The target was the UPF0122 protein DD782_04645 from a Bacillota bacterium. Its binding site was a largely helical surface on which leucines and aromatic side chains lay among polar and charged ones.

Target sequence: MLRENTLQQGAGGAQVETDRIVRLGLLYDFYGSLLTEKQRSVVERYCFDDLSLAEISAEEGNSRQAVHDLLQRVEELLENYEARLALIEKYHANQKTISEILASVKHLIELNPPAEIRSEIERLVQNVRLLQEED

Starting nanobody (VHH): QVQLVESGGGLVQPGGSLRLSCAASGFSFSNRLMSWVRQAPGEGFEWVSSIASFGYTRDGDSAKGRFTTSRDDAKNTLYLQMSNLQPEDTGVYYCATPYLDEDDYPLESWGQGTQVTVSS

Predicted complex (target, then binder):
């Protein structure tokens, strides 16, 4: 027997929905190939085409609630995939390590190194930043 | 209908090896995340490993270094190669796959399981 209405209202609602869209887009980037075309299409329109639920509903001929429910269940499936494969967790851990490397390199620059060493440090920074952008 | 049939279990001595298979039918195997799950006697279910259709595999702590998960999408078959088996690996091994059904409800299909027994 199911309970309950867990929907929330409040000042934080817009930020919570924005955080969900960002998370859902990231899940899609790693796991979208494991979805059906219907499931991919709804996620792409919501996350990347910036369509509101109302706009998607109008295009599909579906209710806003039906679109919302599909997105929620696709999100649940994608979170199940992340619980098993942990690719997002690995991605974030790598980004944290890269940030720590950049902080250390910044510290080296603050030691006022000779010009030849400074030039190599700046090249290293550029290469490390490419790792962040590619991800 | 979605069907998953495990096989390859049996009795083996400690340190031995077994290769489990899971034959899948009734769905598009090549698009699915597949998992191995086991249940020791009198215990709950323990996740063993998962493998995505794009080939990425993740192992649970008990499987790391000893078990290898693979899949053959042409044969719709999931495999678990187990080595250096110990008595604590005894249990029923299931394959499983999560999905959304035609009404977009979350489901997980499981096989009937295959018994692995490790004892001297």

All structures and binding effects described here were computed rather than measured. Residues are numbered sequentially along each chain, not by an antibody scheme.

In the starting model, the binder's CDR1 residue Leu33 rested against target Tyr81, Arg84 and Leu85, and framework Trp47 also met Arg84. From CDR2, Phe54, Tyr56 and Arg58 covered target Leu34 and the stretch from Ala83 to Leu87. CDR3 lay along the target helix running through Leu70 and Tyr81, and its Asp104 formed a salt bridge with target Lys38. Each variant was built on the current lead, initially this design, and judged against it.

Predicted binding by the F54H/L100F variant trailed far behind that of the current lead. Binder Phe54 had rested on target Leu34 and Leu87, and Leu100 of CDR3 among target Gln39, Arg73, Val74 and Leu77. Histidine is more polar than the ring it replaced, and phenylalanine bulkier than leucine. Either could have spoiled the fit, but no reliable complex emerged to show how.

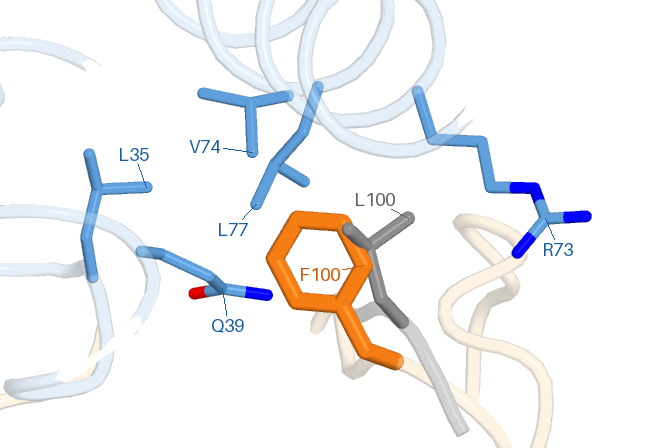
L100F near target Gln39, Arg73, Val74 and Leu77, with the old side chain gray, the new one orange and target residues blue. Each close-up shows one of several predicted models, with close polar atoms joined by dashes; the text goes by what most predictions agree on, which may be fewer bonds.

The binder with P98E, Y105H and P106I, all in CDR3, was expected to bind more avidly, and it became the current lead. Pro98 had leaned on target Asn80 and Tyr81; Glu98 packed against Leu77 and Asn80, hydrogen-bonded to Asn80 and made a backbone hydrogen bond to Tyr81. Ile106 traded proline's contact with target Arg73 for Glu76 and Leu77, while His105, like the tyrosine, only grazed Arg73. The new bonds and packing plausibly helped, although no substitution could be credited alone.

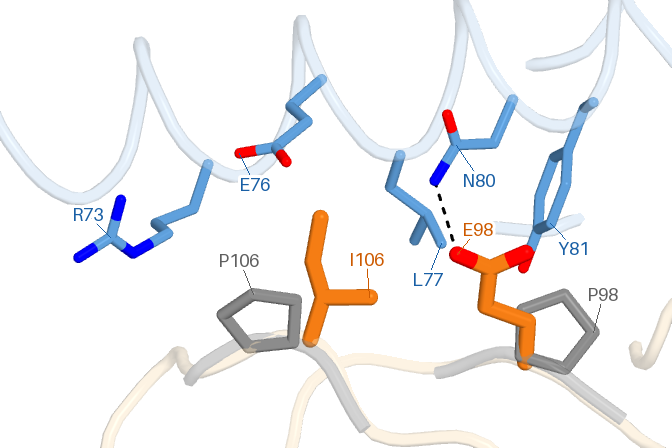
P98E and P106I beside target Arg73, Glu76, Leu77, Asn80 and Tyr81.

The complex with the F29S/E98A/D104G variant was modelled as much less tight than that of the current lead. Ala98 kept the backbone bond to target Tyr81 but lost the contacts with Leu77 and Asn80, and Gly104 gave up aspartate's packing on target Leu70. Shortening these side chains probably mattered, whereas position 29 in CDR1 had no lasting contact in either form.

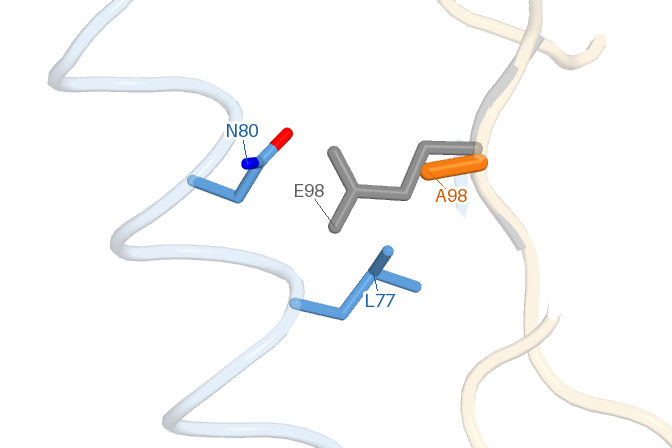
E98A beside target Leu77 and Asn80.

For R32P with E98P, computed affinity declined steeply. Position 32 in CDR1 only brushed target Leu34 before and after. Restoring Pro98 removed the hydrogen bonds to target Asn80 and Tyr81, consistent with proline's lack of a polar side chain and a backbone NH. Binder Leu33, Arg58 and Asp104 also lost contacts, suggesting a wider disturbance.

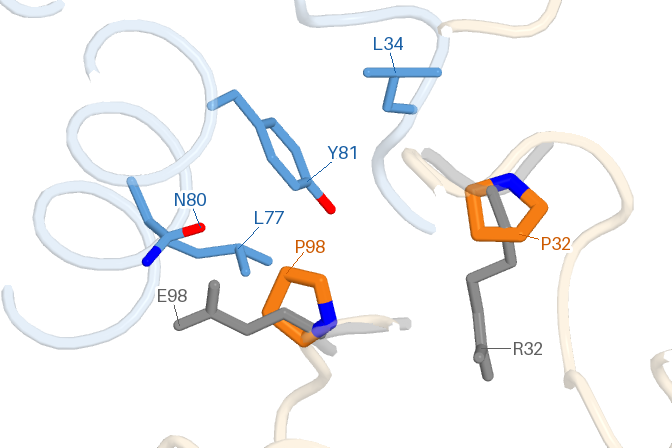
E98P and R32P with target Leu34, Leu77, Asn80 and Tyr81.

With N31M and R58M, predicted affinity was severely compromised. Asn31 in CDR1 had merely skirted the target, but Arg58 had hydrogen-bonded to the backbone of target Ala83 and Arg84 and packed along Arg84 to Ala86. Methionine cannot donate such bonds, a possible explanation, though the variant could not be placed with confidence.

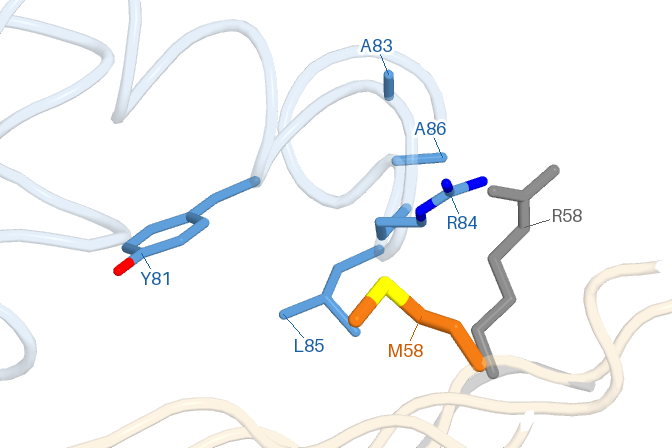
R58M laid onto the earlier design's pose, near target Ala83, Arg84, Leu85 and Ala86.

The S53H/D104Y variant's modelled grip was looser than before. In CDR2, His53 turned serine's glancing approach into packing on target Ser33 and Leu34 and a hydrogen bond to Ser33. Tyr104 kept target Leu70 and added Arg73. However, binder Phe54 lost target Leu34, and binder Leu100 lost target Val74, so the larger side chains may have displaced more valuable contacts.

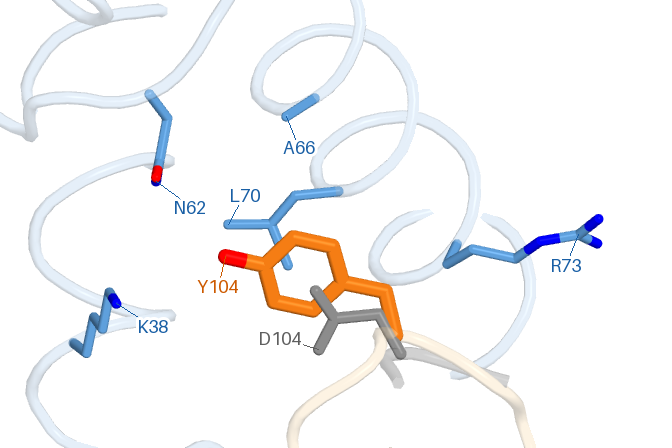
D104Y near target Lys38, Leu70 and Arg73.

Predicted binding by the S53A/Y56G/R58K variant fell short of the current lead's. Ala53 made no stable contact, and Gly56 lacked the ring that had covered target Leu85 and Leu87. Lys58 still touched Leu85 but lost arginine's bonds to the target backbone, which suggested that positive charge alone could not replace the guanidinium group.

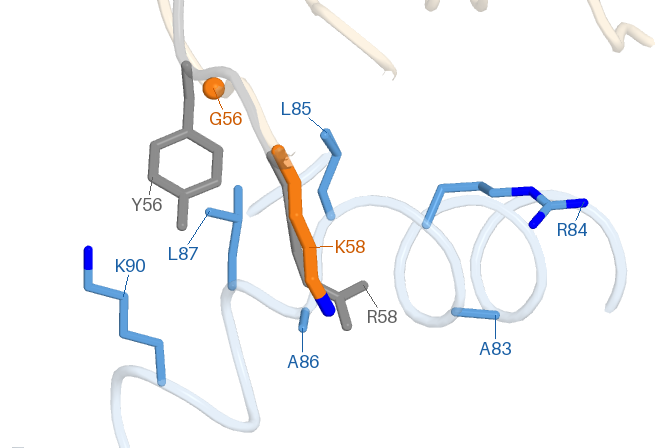
R58K and Y56G alongside target Ala83 through Leu87.

The binder with S50I, Y99N and L100W was expected to bind far less avidly than the current lead. Ser50 in CDR2 and Tyr99 in CDR3 had made only marginal contacts, while Leu100 had fitted against target Gln39, Arg73 and Val74. Tryptophan may have been too large there, but without a dependable model the cause remained open.

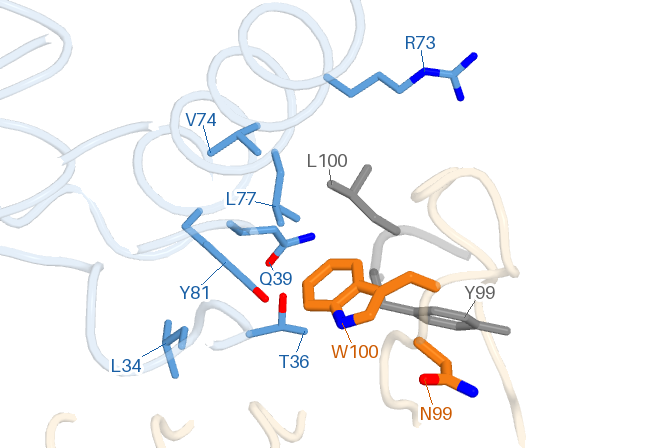
L100W and Y99N near target Gln39, Arg73, Val74, Leu77 and Tyr81.

The complex with the L100V/I106Q variant was predicted to be much less tight, and its geometry was uncertain. Valine has less reach than leucine toward target Gln39, Arg73 and Val74. Glutamine put a polar amide where isoleucine had lain against target Glu76 and Leu77. Both changes could have weakened CDR3's nonpolar packing.

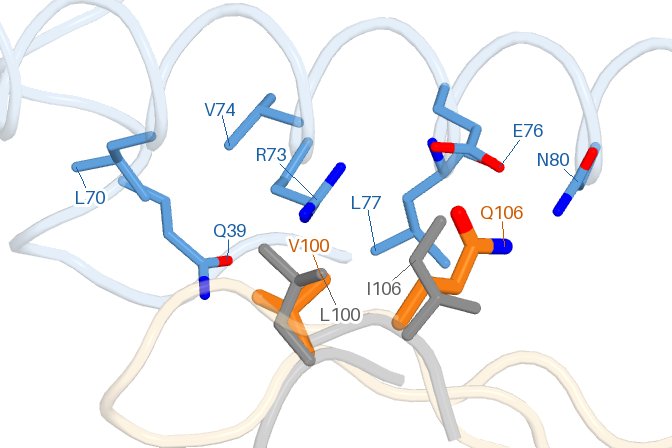
I106Q and L100V laid onto the earlier design's pose, near target Gln39, Arg73, Val74, Glu76 and Leu77.

For L33I with R58V, computed affinity dropped sharply. Leu33 had nestled among target Leu34, Tyr81 and Leu85, where isoleucine's different branching might fit poorly, and valine could not reproduce Arg58's bonds to the target backbone. No trustworthy arrangement was found to test either idea.

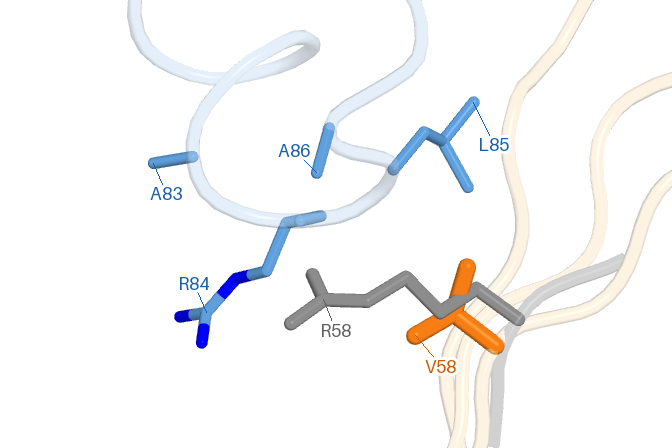
R58V beside target Ala83, Arg84, Leu85 and Ala86.

With F54L and D104Y, predicted affinity was reduced. Leu54 retained none of phenylalanine's steady packing on target Leu34 and Leu87, whereas Tyr104 still met target Leu70. Hydrophobicity alone therefore seemed insufficient at position 54, although the tyrosine may have shared the blame.

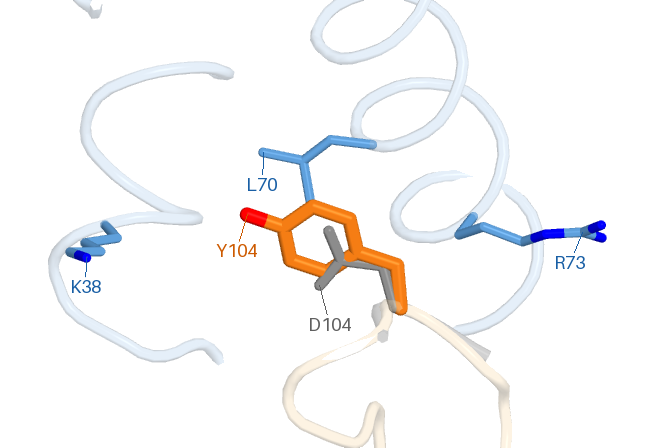
D104Y with target Lys38, Leu70 and Arg73.

The N31F/S53Y/Y56N variant's predicted grip was far looser than before. Aromatic rings replaced small side chains that had skimmed target Ser33 and Leu34, while Tyr56's ring was removed from target Leu85 and Leu87. Crowding and lost packing were both plausible, but the binding mode was unresolved.

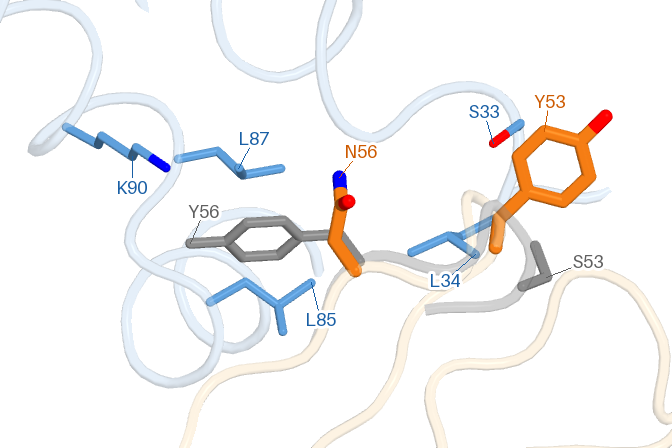
Y56N and S53Y laid onto the earlier design's pose, near target Ser33, Leu34, Leu85 and Leu87.

Computed binding by the S30G/E98A/I106E variant lagged far behind that of the current lead. Position 30 in CDR1 stayed off the interface, and Ala98 again kept only its backbone bond to target Tyr81. Glu106 replaced isoleucine's packing with a negative charge close to target Glu76, a likely source of repulsion.

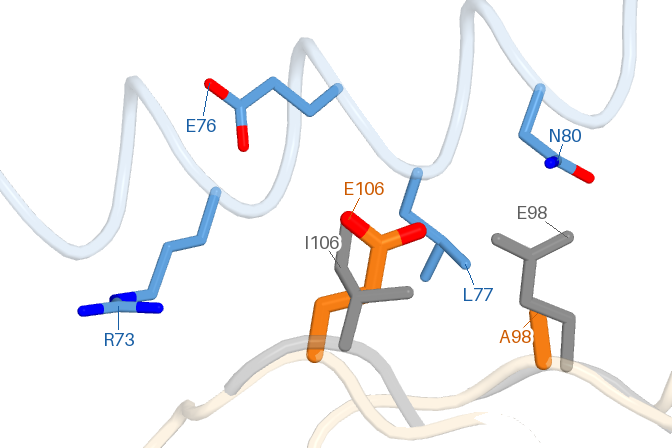
E98A and I106E near target Glu76, Leu77 and Asn80.

The binder with F54L and D104G was expected to bind much less avidly. Leu54 again failed to engage target Leu34 and Leu87, and Gly104 lost target Leu70. Because F54L had cost less when paired with Tyr104, glycine appeared the poorer residue at 104, perhaps through lost packing or added loop flexibility.

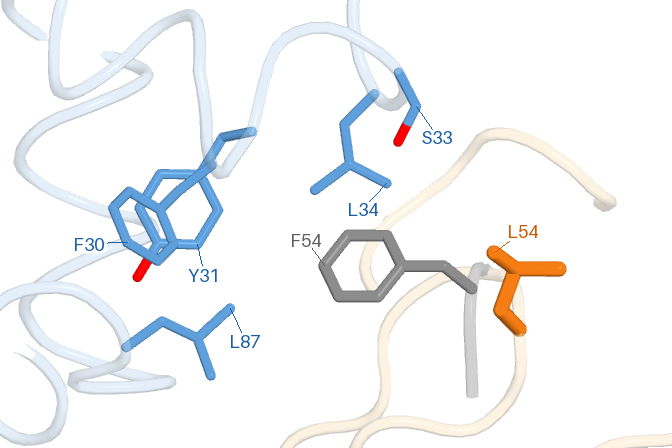
F54L near target Tyr31, Leu34 and Leu87.

The complex with the L33F/Y56R/Y99Q variant was modelled as far less tight than that of the current lead. Phe33 kept leucine's contacts and added target Arg84, and Gln99 gained a hydrogen bond to the backbone of target Leu34. Arg56, however, scarcely reached target Leu85 and Leu87. Losing the aromatic cover on these leucines may have outweighed the additions.

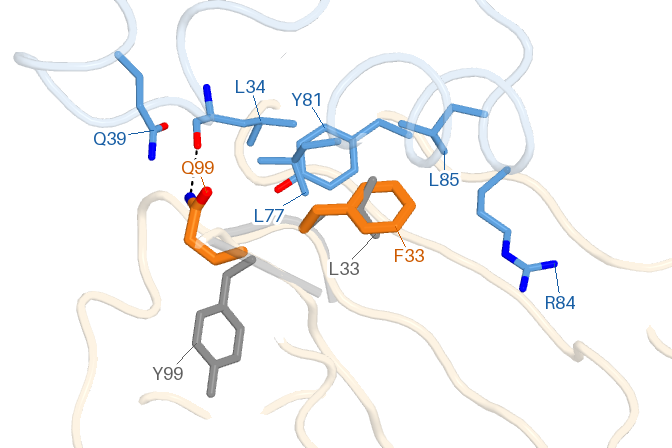
L33F and Y99Q near target Leu34, Tyr81, Arg84 and Leu85.

For F54Y with L100G, predicted affinity fell steeply, and no convincing complex was obtained. Tyrosine added a hydroxyl to a ring that had faced target Leu34 and Leu87, while glycine deleted the side chain that had met target Gln39, Arg73 and Val74. Either might have undermined a hydrophobic anchor.

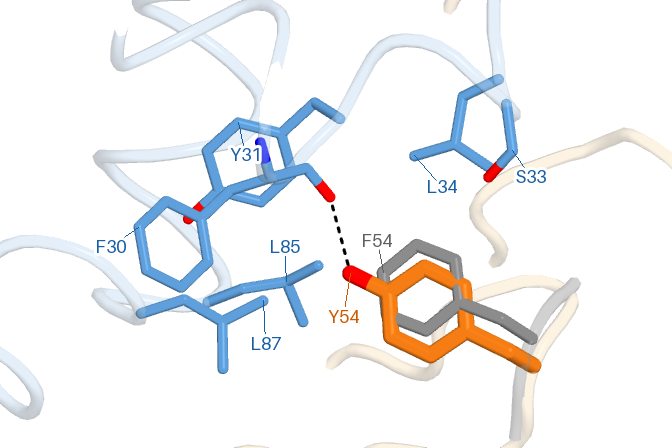
F54Y near target Tyr31, Leu34, Leu85 and Leu87.

With E98T, Y99N and D104S, computed affinity was greatly impaired. All three CDR3 side chains became smaller, putting at risk Glu98's contacts with target Leu77 and Asn80 and Asp104's with target Leu70. The model was too uncertain to show which survived.

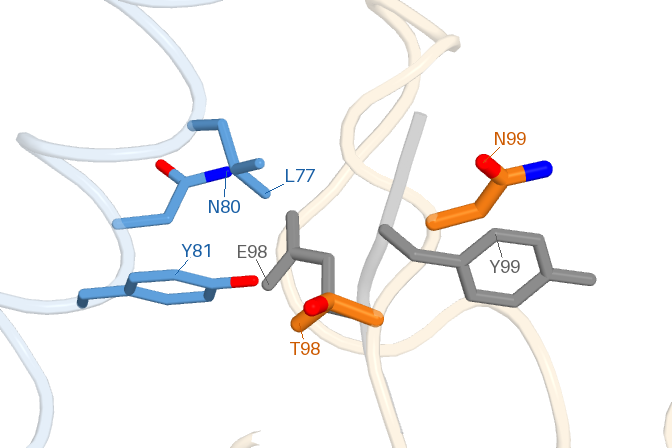
E98T and Y99N laid onto the earlier design's pose, beside target Leu77, Asn80 and Tyr81.

The T57S/L107K variant's predicted grip was tighter than before, and it became the current lead. Neither position 57 in CDR2 nor 107 in CDR3 held a steady target contact before or after, so direct interactions did not explain the gain. Binder Phe54 newly reached target Tyr31 and binder Leu100 regained target Leu77, possibly because the loops settled differently.

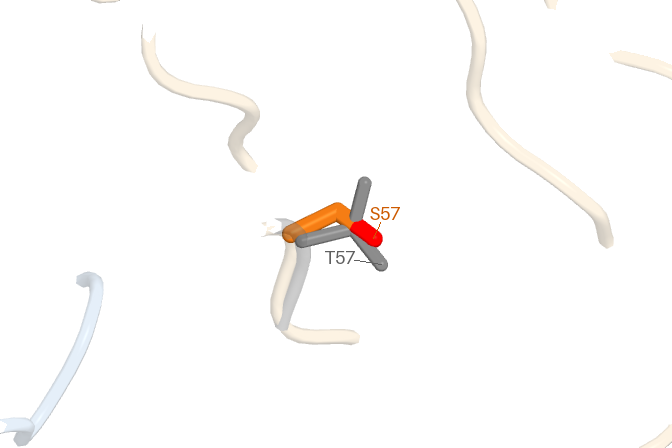
T57S, with no target residue near enough to be drawn.

This last variant was the best overall, carrying T57S, P98E, Y105H, P106I and L107K. It was predicted to bind far better than the starting design, and its interface was modelled with moderate confidence.

Final sequence: QVQLVESGGGLVQPGGSLRLSCAASGFSFSNRLMSWVRQAPGEGFEWVSSIASFGYSRDGDSAKGRFTTSRDDAKNTLYLQMSNLQPEDTGVYYCATEYLDEDDHIKESWGQGTQVTVSS

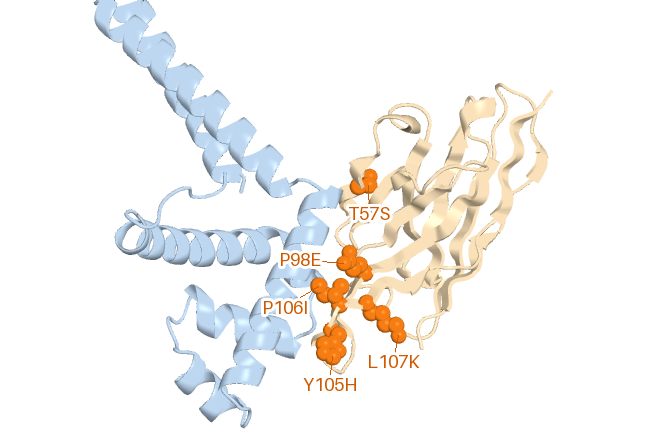
The final complex, with the target pale blue, the binder pale orange and side chains that differ from the start as orange spheres.

Taken together, the predictions favored close nonpolar packing supported by well-placed hydrogen bonds. At one end of the site, this meant the binder's aromatic Phe54 and Tyr56 over target Tyr31, Leu34, Leu85 and Leu87, with binder Leu33 and Trp47 covering target Tyr81, Arg84 and Leu85 between them, and binder Arg58 bonding to the target backbone. In CDR3, it meant a glutamate at 98 able to reach target Asn80, a medium-sized leucine at 100 against target Val74 and its neighbors, and a nonpolar isoleucine at 106 against target Glu76 and Leu77. Binder Asp104 completed the final interface, packing on target Leu70 and pairing with Lys38.

The predictions disfavored variants that replaced Phe54, Tyr56 or Arg58, enlarged or shrank Leu100, shortened Glu98 or Asp104, or brought a negative charge close to target Glu76. Added bulk at the rim was not rewarded even when it made new contacts. Because substitutions always came in groups, these preferences remained inferences about the individual positions.